Fitting a minibinder to nucleoside 2-deoxyribosyltransferase

A phenylalanine on a helix, with two tryptophans and several charged side chains nearby, marks this site on the target, nucleoside 2-deoxyribosyltransferase from Chloroflexota.

Target sequence: MMHVFIAGLMQGSREDHLIDAQDYRSRITQALQVHVPGVKITDPYGLHPDSINYGLEKVRDTFVSMADLAGEADVLIAYLPQASMGTAIEMWTAFNANKYIIVVTPLKHNWVVRVTADEILPDLDTLLKQIENGRLAQLLDRKRLSPD

Starting binder, 72 residues: MTEVEEEWLGNEAEVLGITDEQAEELRAALARALERNPDAFDAFRAEYKKSVRLPSEEAFRRLLEVAERYAQ

Backbone model:
């Protein structure tokens, strides 16, 4: 089973007017489900919508758990319209586990992006077109053939 | 090789500072490796991460060796 981890800014905590129907996480998820049959998707912000209210022990457990999942996935897709330290940690974990990292960002000169990304895409529409045209599925099919 | 793999290699060859001839040699070797072993791209990427801090000639030799090993 191919596994994709979706990393990026928590939509509701920083850009309230962007919580509308333009949710990047659901758009990526839908495209993957349509074009990559049988894909497993981890969306940590969908799993923890109330995380702003967590006490420190639960914050620690959640942070470590999400970083571990980022290193277990086959592909990490990071949506970074702005820098995020939590996303950078997930990217670093995937990088050290030699997982394929796609970053959707205008921050092409950011050191974390430059060091860790296998692909840097300028916007979400570019990523969605790559999913729809089968380029990502070809990469994920090779990874499915490899033992974990 | 897929378009993703070719674009990846083109970008990273520029980072390494190898010649166009060396980049083409790596591409051809990786393409042959991928015909035999689906793990070749991941192995190549892992070696790239170890090699990026080395002089370009050493990085080239190490990457070519990995690709050739996976072509067997």

All structures and effects here come from computation, not experiment. Each step alters the baseline, meaning the best design so far, and every change is in the binder.

Step 1. Problem: Glu5 sits in helix 1 of the starting binder, which has no reliable placement on the target. If we change glutamate 5 to valine, does binding get stronger? Solution: Yes, predicted binding gets much stronger, and this becomes the baseline. Val5 makes no lasting contact with the target, so contacts do not explain the gain.

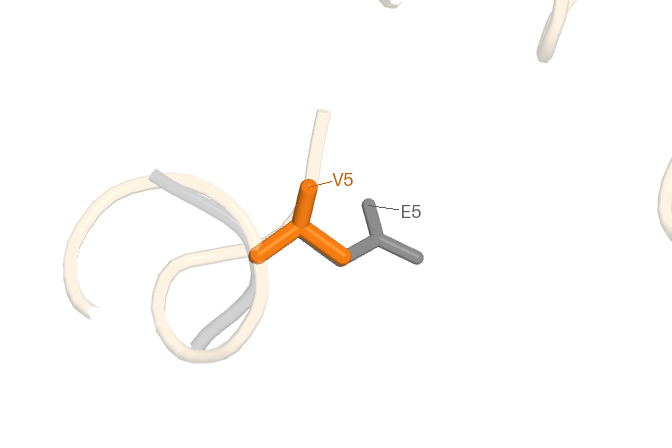
Glutamate 5 to valine, old side chain gray and new orange, with no target residue (blue elsewhere) near enough to draw. These views use one predicted model apiece and draw its polar contacts as dashes; the text follows the consensus of the predictions, so the two can differ.

Step 2. Problem: Val4 in helix 1 rests against target Glu119, and Arg53 in helix 3 hydrogen-bonds to target Asn96. Does changing valine 4 to glutamate and arginine 53 to histidine tighten binding? Solution: No, modelled binding is far weaker, and both changes are dropped. The variant has no dependable placement. Repulsion from Glu119 or a shorter reach toward Asn96 could be responsible.

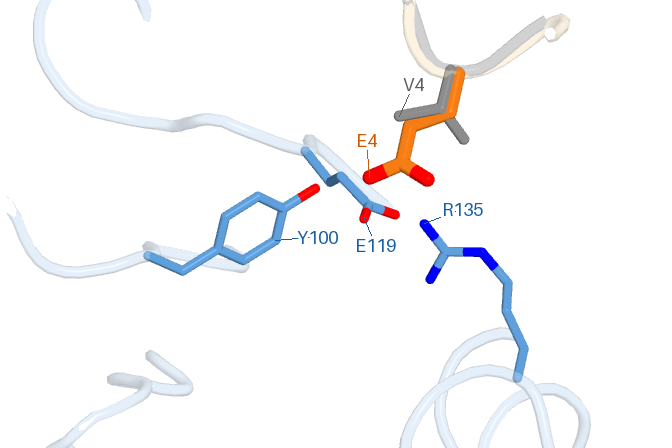
Valine 4 to glutamate, with target Tyr100, Glu119 and Arg135.

Step 3. Problem: Ile18, in a loop, has no regular target partner, while Val52 in helix 3 leans on target Phe95. If we change isoleucine 18 to leucine and valine 52 to isoleucine, does binding go down? Solution: No, it is predicted to go up, and both changes join the baseline. Ile52 meets target Trp92 as well as Phe95. Its extra carbon may cover more aromatic surface, though Leu18 could also contribute.

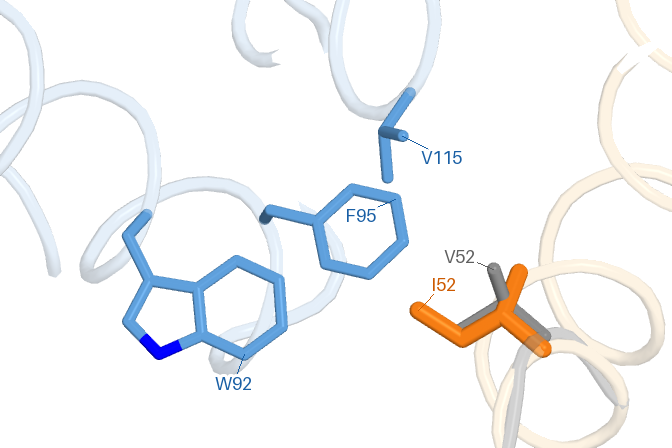
Valine 52 to isoleucine, with target Trp92, Phe95 and Val115.

Step 4. Problem: Glu14 in helix 1 forms a salt bridge with target Arg114, and Asp42 in helix 3 grazes target Arg142 and Lys143. How does changing glutamate 14 to arginine and aspartate 42 to arginine affect engagement? Solution: Computed engagement weakens sharply, so the baseline stands. No convincing complex emerges. Both changes put positive charge near basic target residues, so repulsion is plausible at either position.

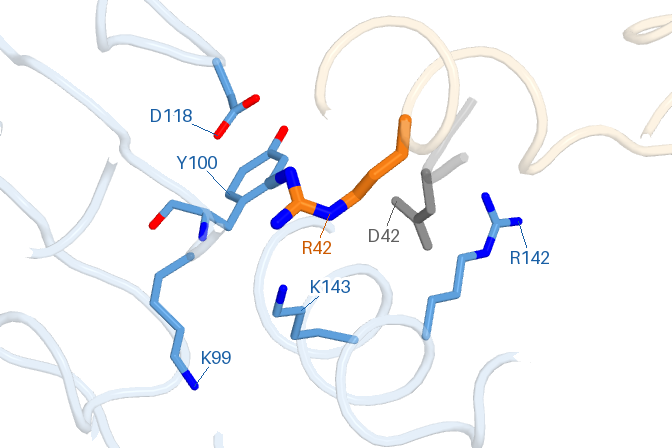
Aspartate 42 to arginine, with target Lys99, Arg142 and Lys143.

Step 5. Problem: Arg53 in helix 3 donates a hydrogen bond to target Asn96. Before we order it, does arginine 53 to glutamate hurt binding? Solution: Yes, expected binding suffers badly, and arginine stays. The binder's placement becomes uncertain. Shorter and negative, glutamate probably cannot reproduce what arginine offers near Asn96, whether that is reach or charge.

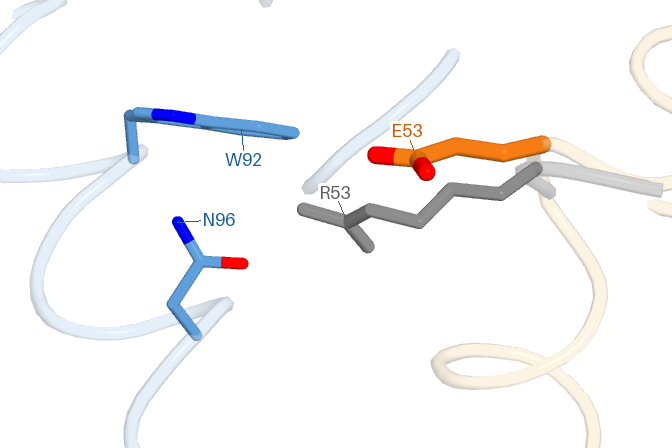
Arginine 53 to glutamate, with target Trp92 and Asn96.

Step 6. Problem: Glu12 in helix 1 only brushes target Arg114, Val115 and Ala117. After changing glutamate 12 to lysine, does the binder hold on as well? Solution: Yes, and even better in the model, so lysine is carried forward. Lys12 hydrogen-bonds to the backbone of all three residues. A target helix ends here, and its free carbonyl oxygens likely suit a positive donor better than an acid.

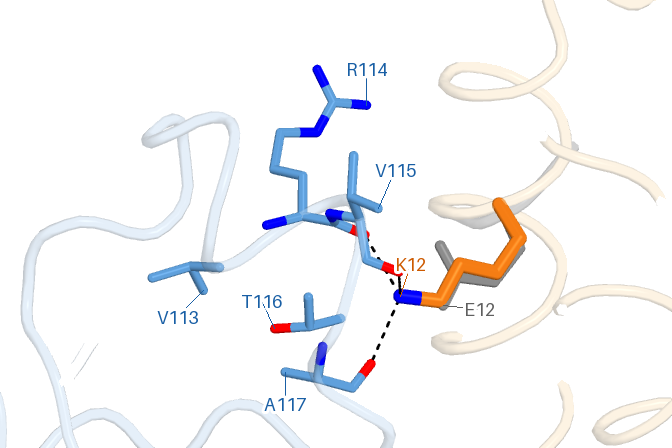
Glutamate 12 to lysine, with target Arg114, Val115 and Ala117.

Step 7. Problem: Lys49 in helix 3 lies against target Phe95 and Asn98, hydrogen-bonding to Asn98 and the backbone of target Lys99. Would lysine 49 to arginine make binding stronger? Solution: No, predicted binding stays about the same, and lysine remains. Arg49 contacts target Phe95, Asn96 and Asn98 without those hydrogen bonds, so broader packing may offset their loss.

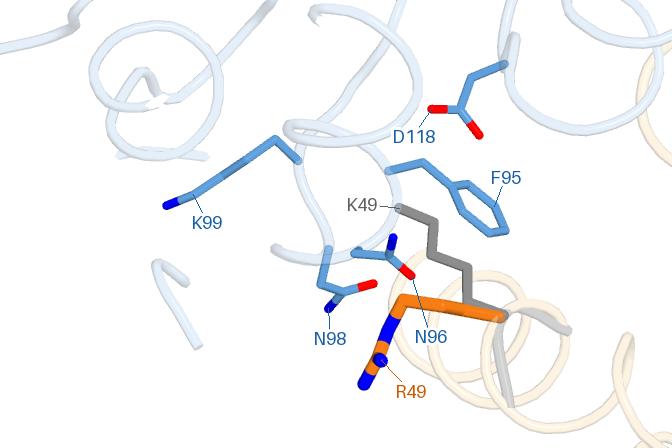
Lysine 49 to arginine, with target Phe95, Asn96 and Asn98.

Step 8. Problem: Asn11 in helix 1 sits against target Arg114 and hydrogen-bonds to its backbone and side chain. Does the asparagine 11 to leucine variant bind more tightly than the baseline? Solution: No, computed binding is essentially unchanged, and the change is left out. Leu11 keeps only the packing, while binder Arg53 regains its bond to target Asn96, which the current baseline lacks. These effects may balance.

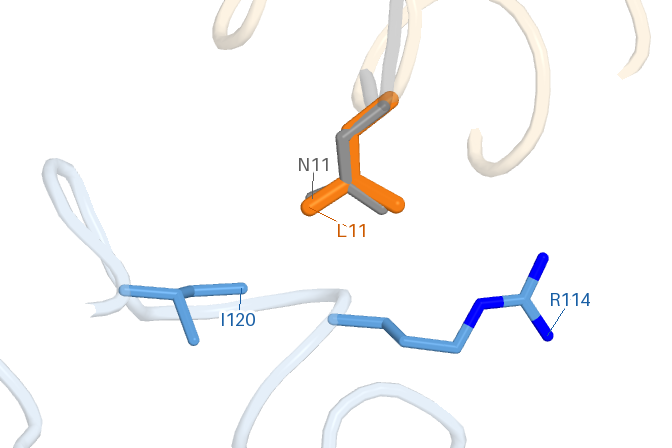
Asparagine 11 to leucine, with target Arg114 and Ile120.

Step 9. Problem: Trp8 in helix 1 touches and hydrogen-bonds to target Asp118, and Ile52 now rests on target Phe95 and Val115. If we change tryptophan 8 to tyrosine and isoleucine 52 to valine, does binding drop? Solution: No, it holds steady in the prediction, and neither change is adopted. Tyr8 touches Asp118 without the hydrogen bond, and Val52 reaches only Phe95. The returning bond from binder Arg53 to target Asn96 may compensate.

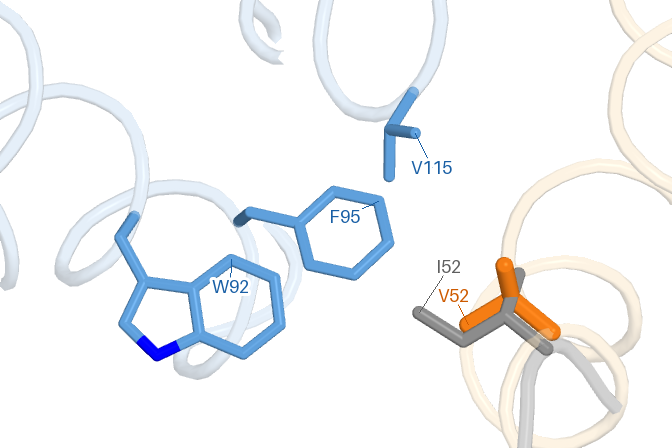
Isoleucine 52 to valine, with target Trp92, Phe95 and Val115.

Step 10. Problem: Lys49 combines packing against target Phe95 and Asn98 with hydrogen bonds to the adjoining target loop. How does lysine 49 to valine affect engagement? Solution: It leaves modelled engagement about level, and the baseline stands. Val49 keeps just the Phe95 contact, and binder Arg53 again bonds to target Asn96. The lysine's hydrogen bonds therefore seem replaceable.

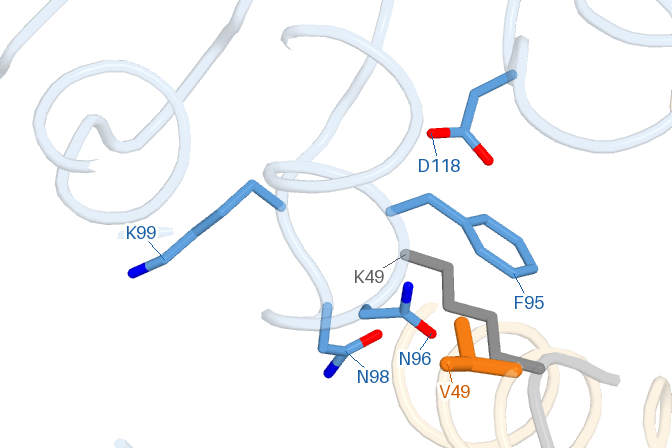
Lysine 49 to valine, with target Phe95, Asn98 and Lys99.

Step 11. Problem: Gly10 in helix 1 has no consistent contact with the target. Before it goes on the order sheet, does glycine 10 to alanine hurt binding? Solution: No, it is predicted to be essentially neutral, and it is not kept. Ala10 finds no target partner either. Alanine generally favors a helix more than glycine does, but that brings no evident benefit here.

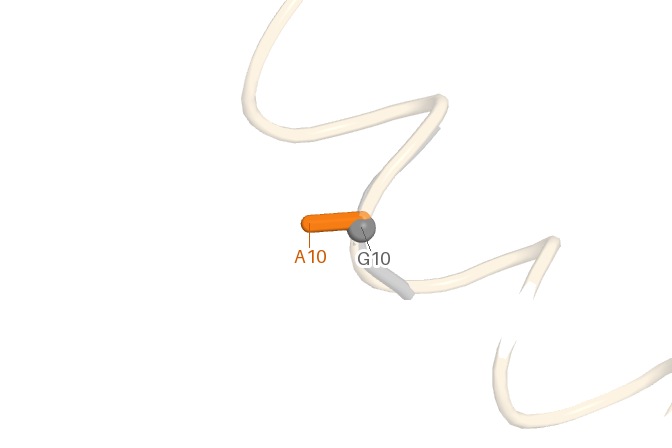
Glycine 10 to alanine, with no target residue near enough to draw.

Step 12. Problem: Lys12 bonds to the target backbone at Arg114, Val115 and Ala117, while Lys49 engages target Phe95, Asn98 and Lys99. After changing lysine 12 to leucine and lysine 49 to phenylalanine, does the binder hold on as well? Solution: No, its computed hold is far poorer, and both lysines stay. The variant cannot be placed reliably. Leucine's side chain cannot donate hydrogen bonds, a likely cost, but the bulky ring at 49 may also interfere.

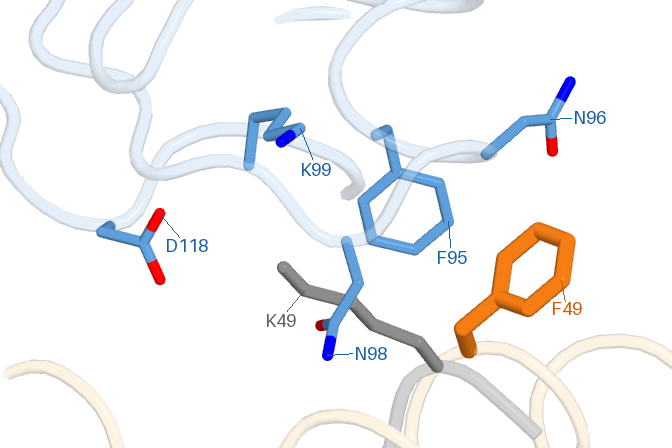
Lysine 49 to phenylalanine, with target Phe95, Asn98 and Lys99.

Step 13. Problem: Glu14 pairs with target Arg114, while Asp39 in helix 3 has no settled target contact. Would glutamate 14 to aspartate, together with aspartate 39 to lysine, strengthen binding? Solution: No, expected binding stays about the same, and neither is retained. Asp14 preserves the salt bridge, and Lys39 adds one to target Asp148. That residue ends the target chain, where a probably exposed, mobile pair may be worth little.

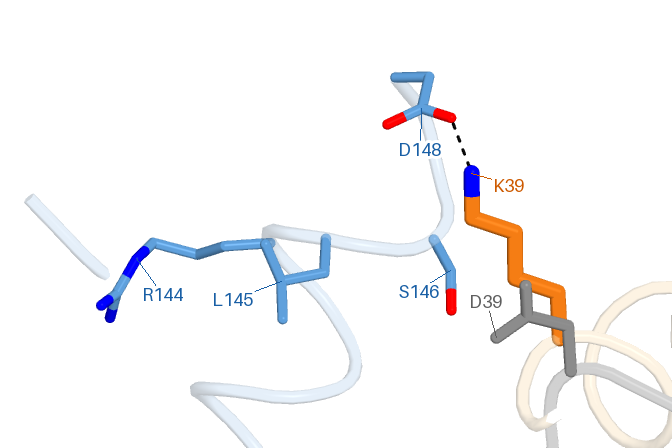
Aspartate 39 to lysine, with target Arg144, Leu145, Ser146 and Asp148.

Step 14. Problem: Lys49 reaches from within helix 3 to target Phe95, Asn98 and Lys99. Does the lysine 49 to proline variant bind more tightly? Solution: No, predicted binding is far weaker, and proline is rejected. Pro49 only skims Asn98, and the binder shifts. Its Val4 and Trp8 lose target Glu119 and Asp118, while its Asp42 and Arg45 gain salt bridges to target Arg135 and Glu119, respectively. Proline lacks a backbone amide hydrogen and probably distorts the helix.

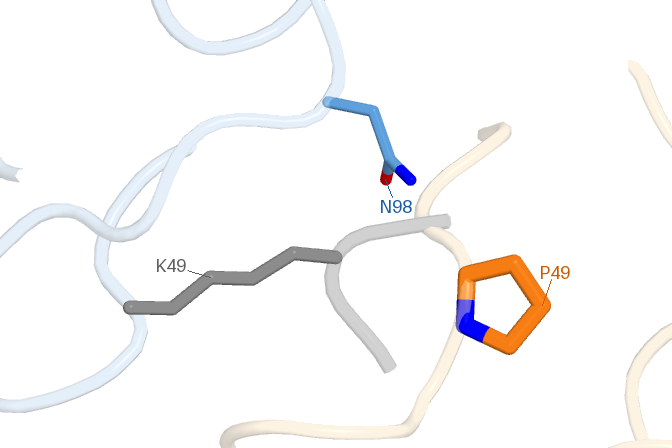
Lysine 49 to proline, with target Asn98.

Step 15. Problem: Lys12 donates hydrogen bonds to the backbone of target Arg114, Val115 and Ala117. If we change lysine 12 to arginine, does binding go down? Solution: Yes, it drops steeply in the model, and lysine stays. Arg12 keeps those bonds and adds a salt bridge to target Asp118, but binder Val15 loses its contact with target Val115. The larger head group may pry the surfaces apart, though the contacts hardly explain so large a fall.

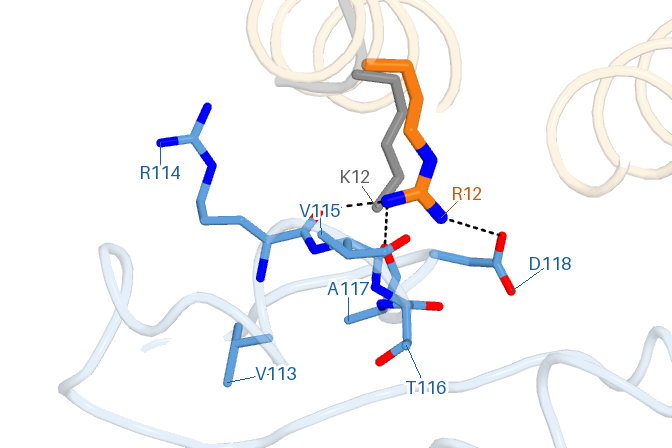
Lysine 12 to arginine, with target Arg114, Val115, Ala117 and Asp118.

Step 16. Problem: Ile52 nestles against target Phe95 and Val115. How does isoleucine 52 to glutamate affect engagement? Solution: It weakens predicted engagement, and isoleucine remains. Glu52 still touches Phe95 but loses Val115. Holding a charge against this nonpolar patch probably costs hydration and offers little in return.

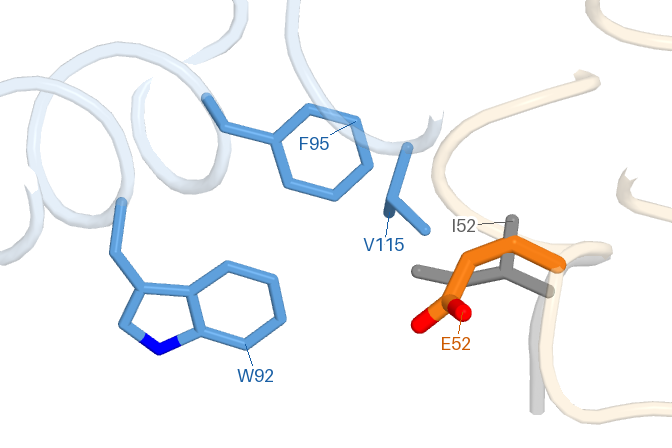
Isoleucine 52 to glutamate, with target Trp92, Phe95 and Val115.

The best design overall is the baseline from step 6, predicted to bind far better than the start and with a confidently modelled interface. It carries glutamate 5 to valine, glutamate 12 to lysine, isoleucine 18 to leucine and valine 52 to isoleucine.

Final sequence: MTEVVEEWLGNKAEVLGLTDEQAEELRAALARALERNPDAFDAFRAEYKKSIRLPSEEAFRRLLEVAERYAQ

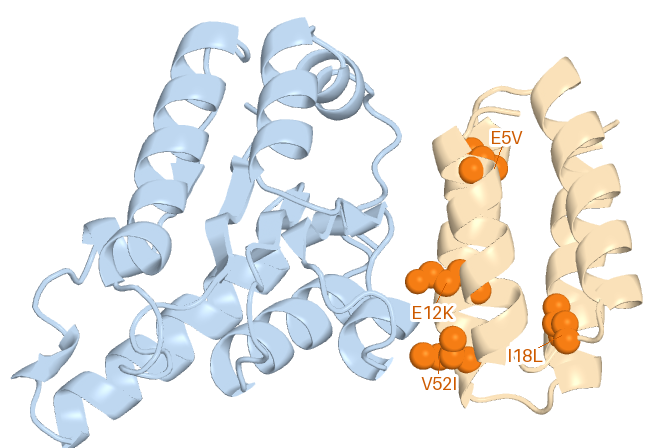
The final complex, target pale blue and binder pale orange, with side chains that differ from the start as orange spheres.

The predictions favor a binder that meets this target with helices 1 and 3. On helix 1, they favor lysine at 12, bonding to the target backbone at Arg114, Val115 and Ala117, and an acid of either length at 14 to pair with Arg114. Binder Val15 lies against target Trp111, Arg114 and Val115, Val4 against target Glu119, and an aromatic ring at 8 against target Asp118. Position 11 accepts asparagine or leucine. Valine is strongly preferred to glutamate at 5, despite having no lasting target contact.

On helix 3, the predictions favor a branched nonpolar side chain at 52 against target Phe95, beside lysine, arginine or valine at 49. Arg53 is worth keeping even though its bond to target Asn96 comes and goes. In the final model, binder Asp42 and Arg45 form salt bridges with target Arg142 and Asp118, and binder Tyr48 touches Phe95 and bonds to the backbone of target Val115, although none of these three is tested alone.

The predictions disfavor proline at 49, glutamate at 52 or 53, and even the seemingly mild swap to arginine at 12. They also disfavor three pairs whose members cannot be blamed separately: Glu4 with His53, Arg14 with Arg42, and Leu12 with Phe49.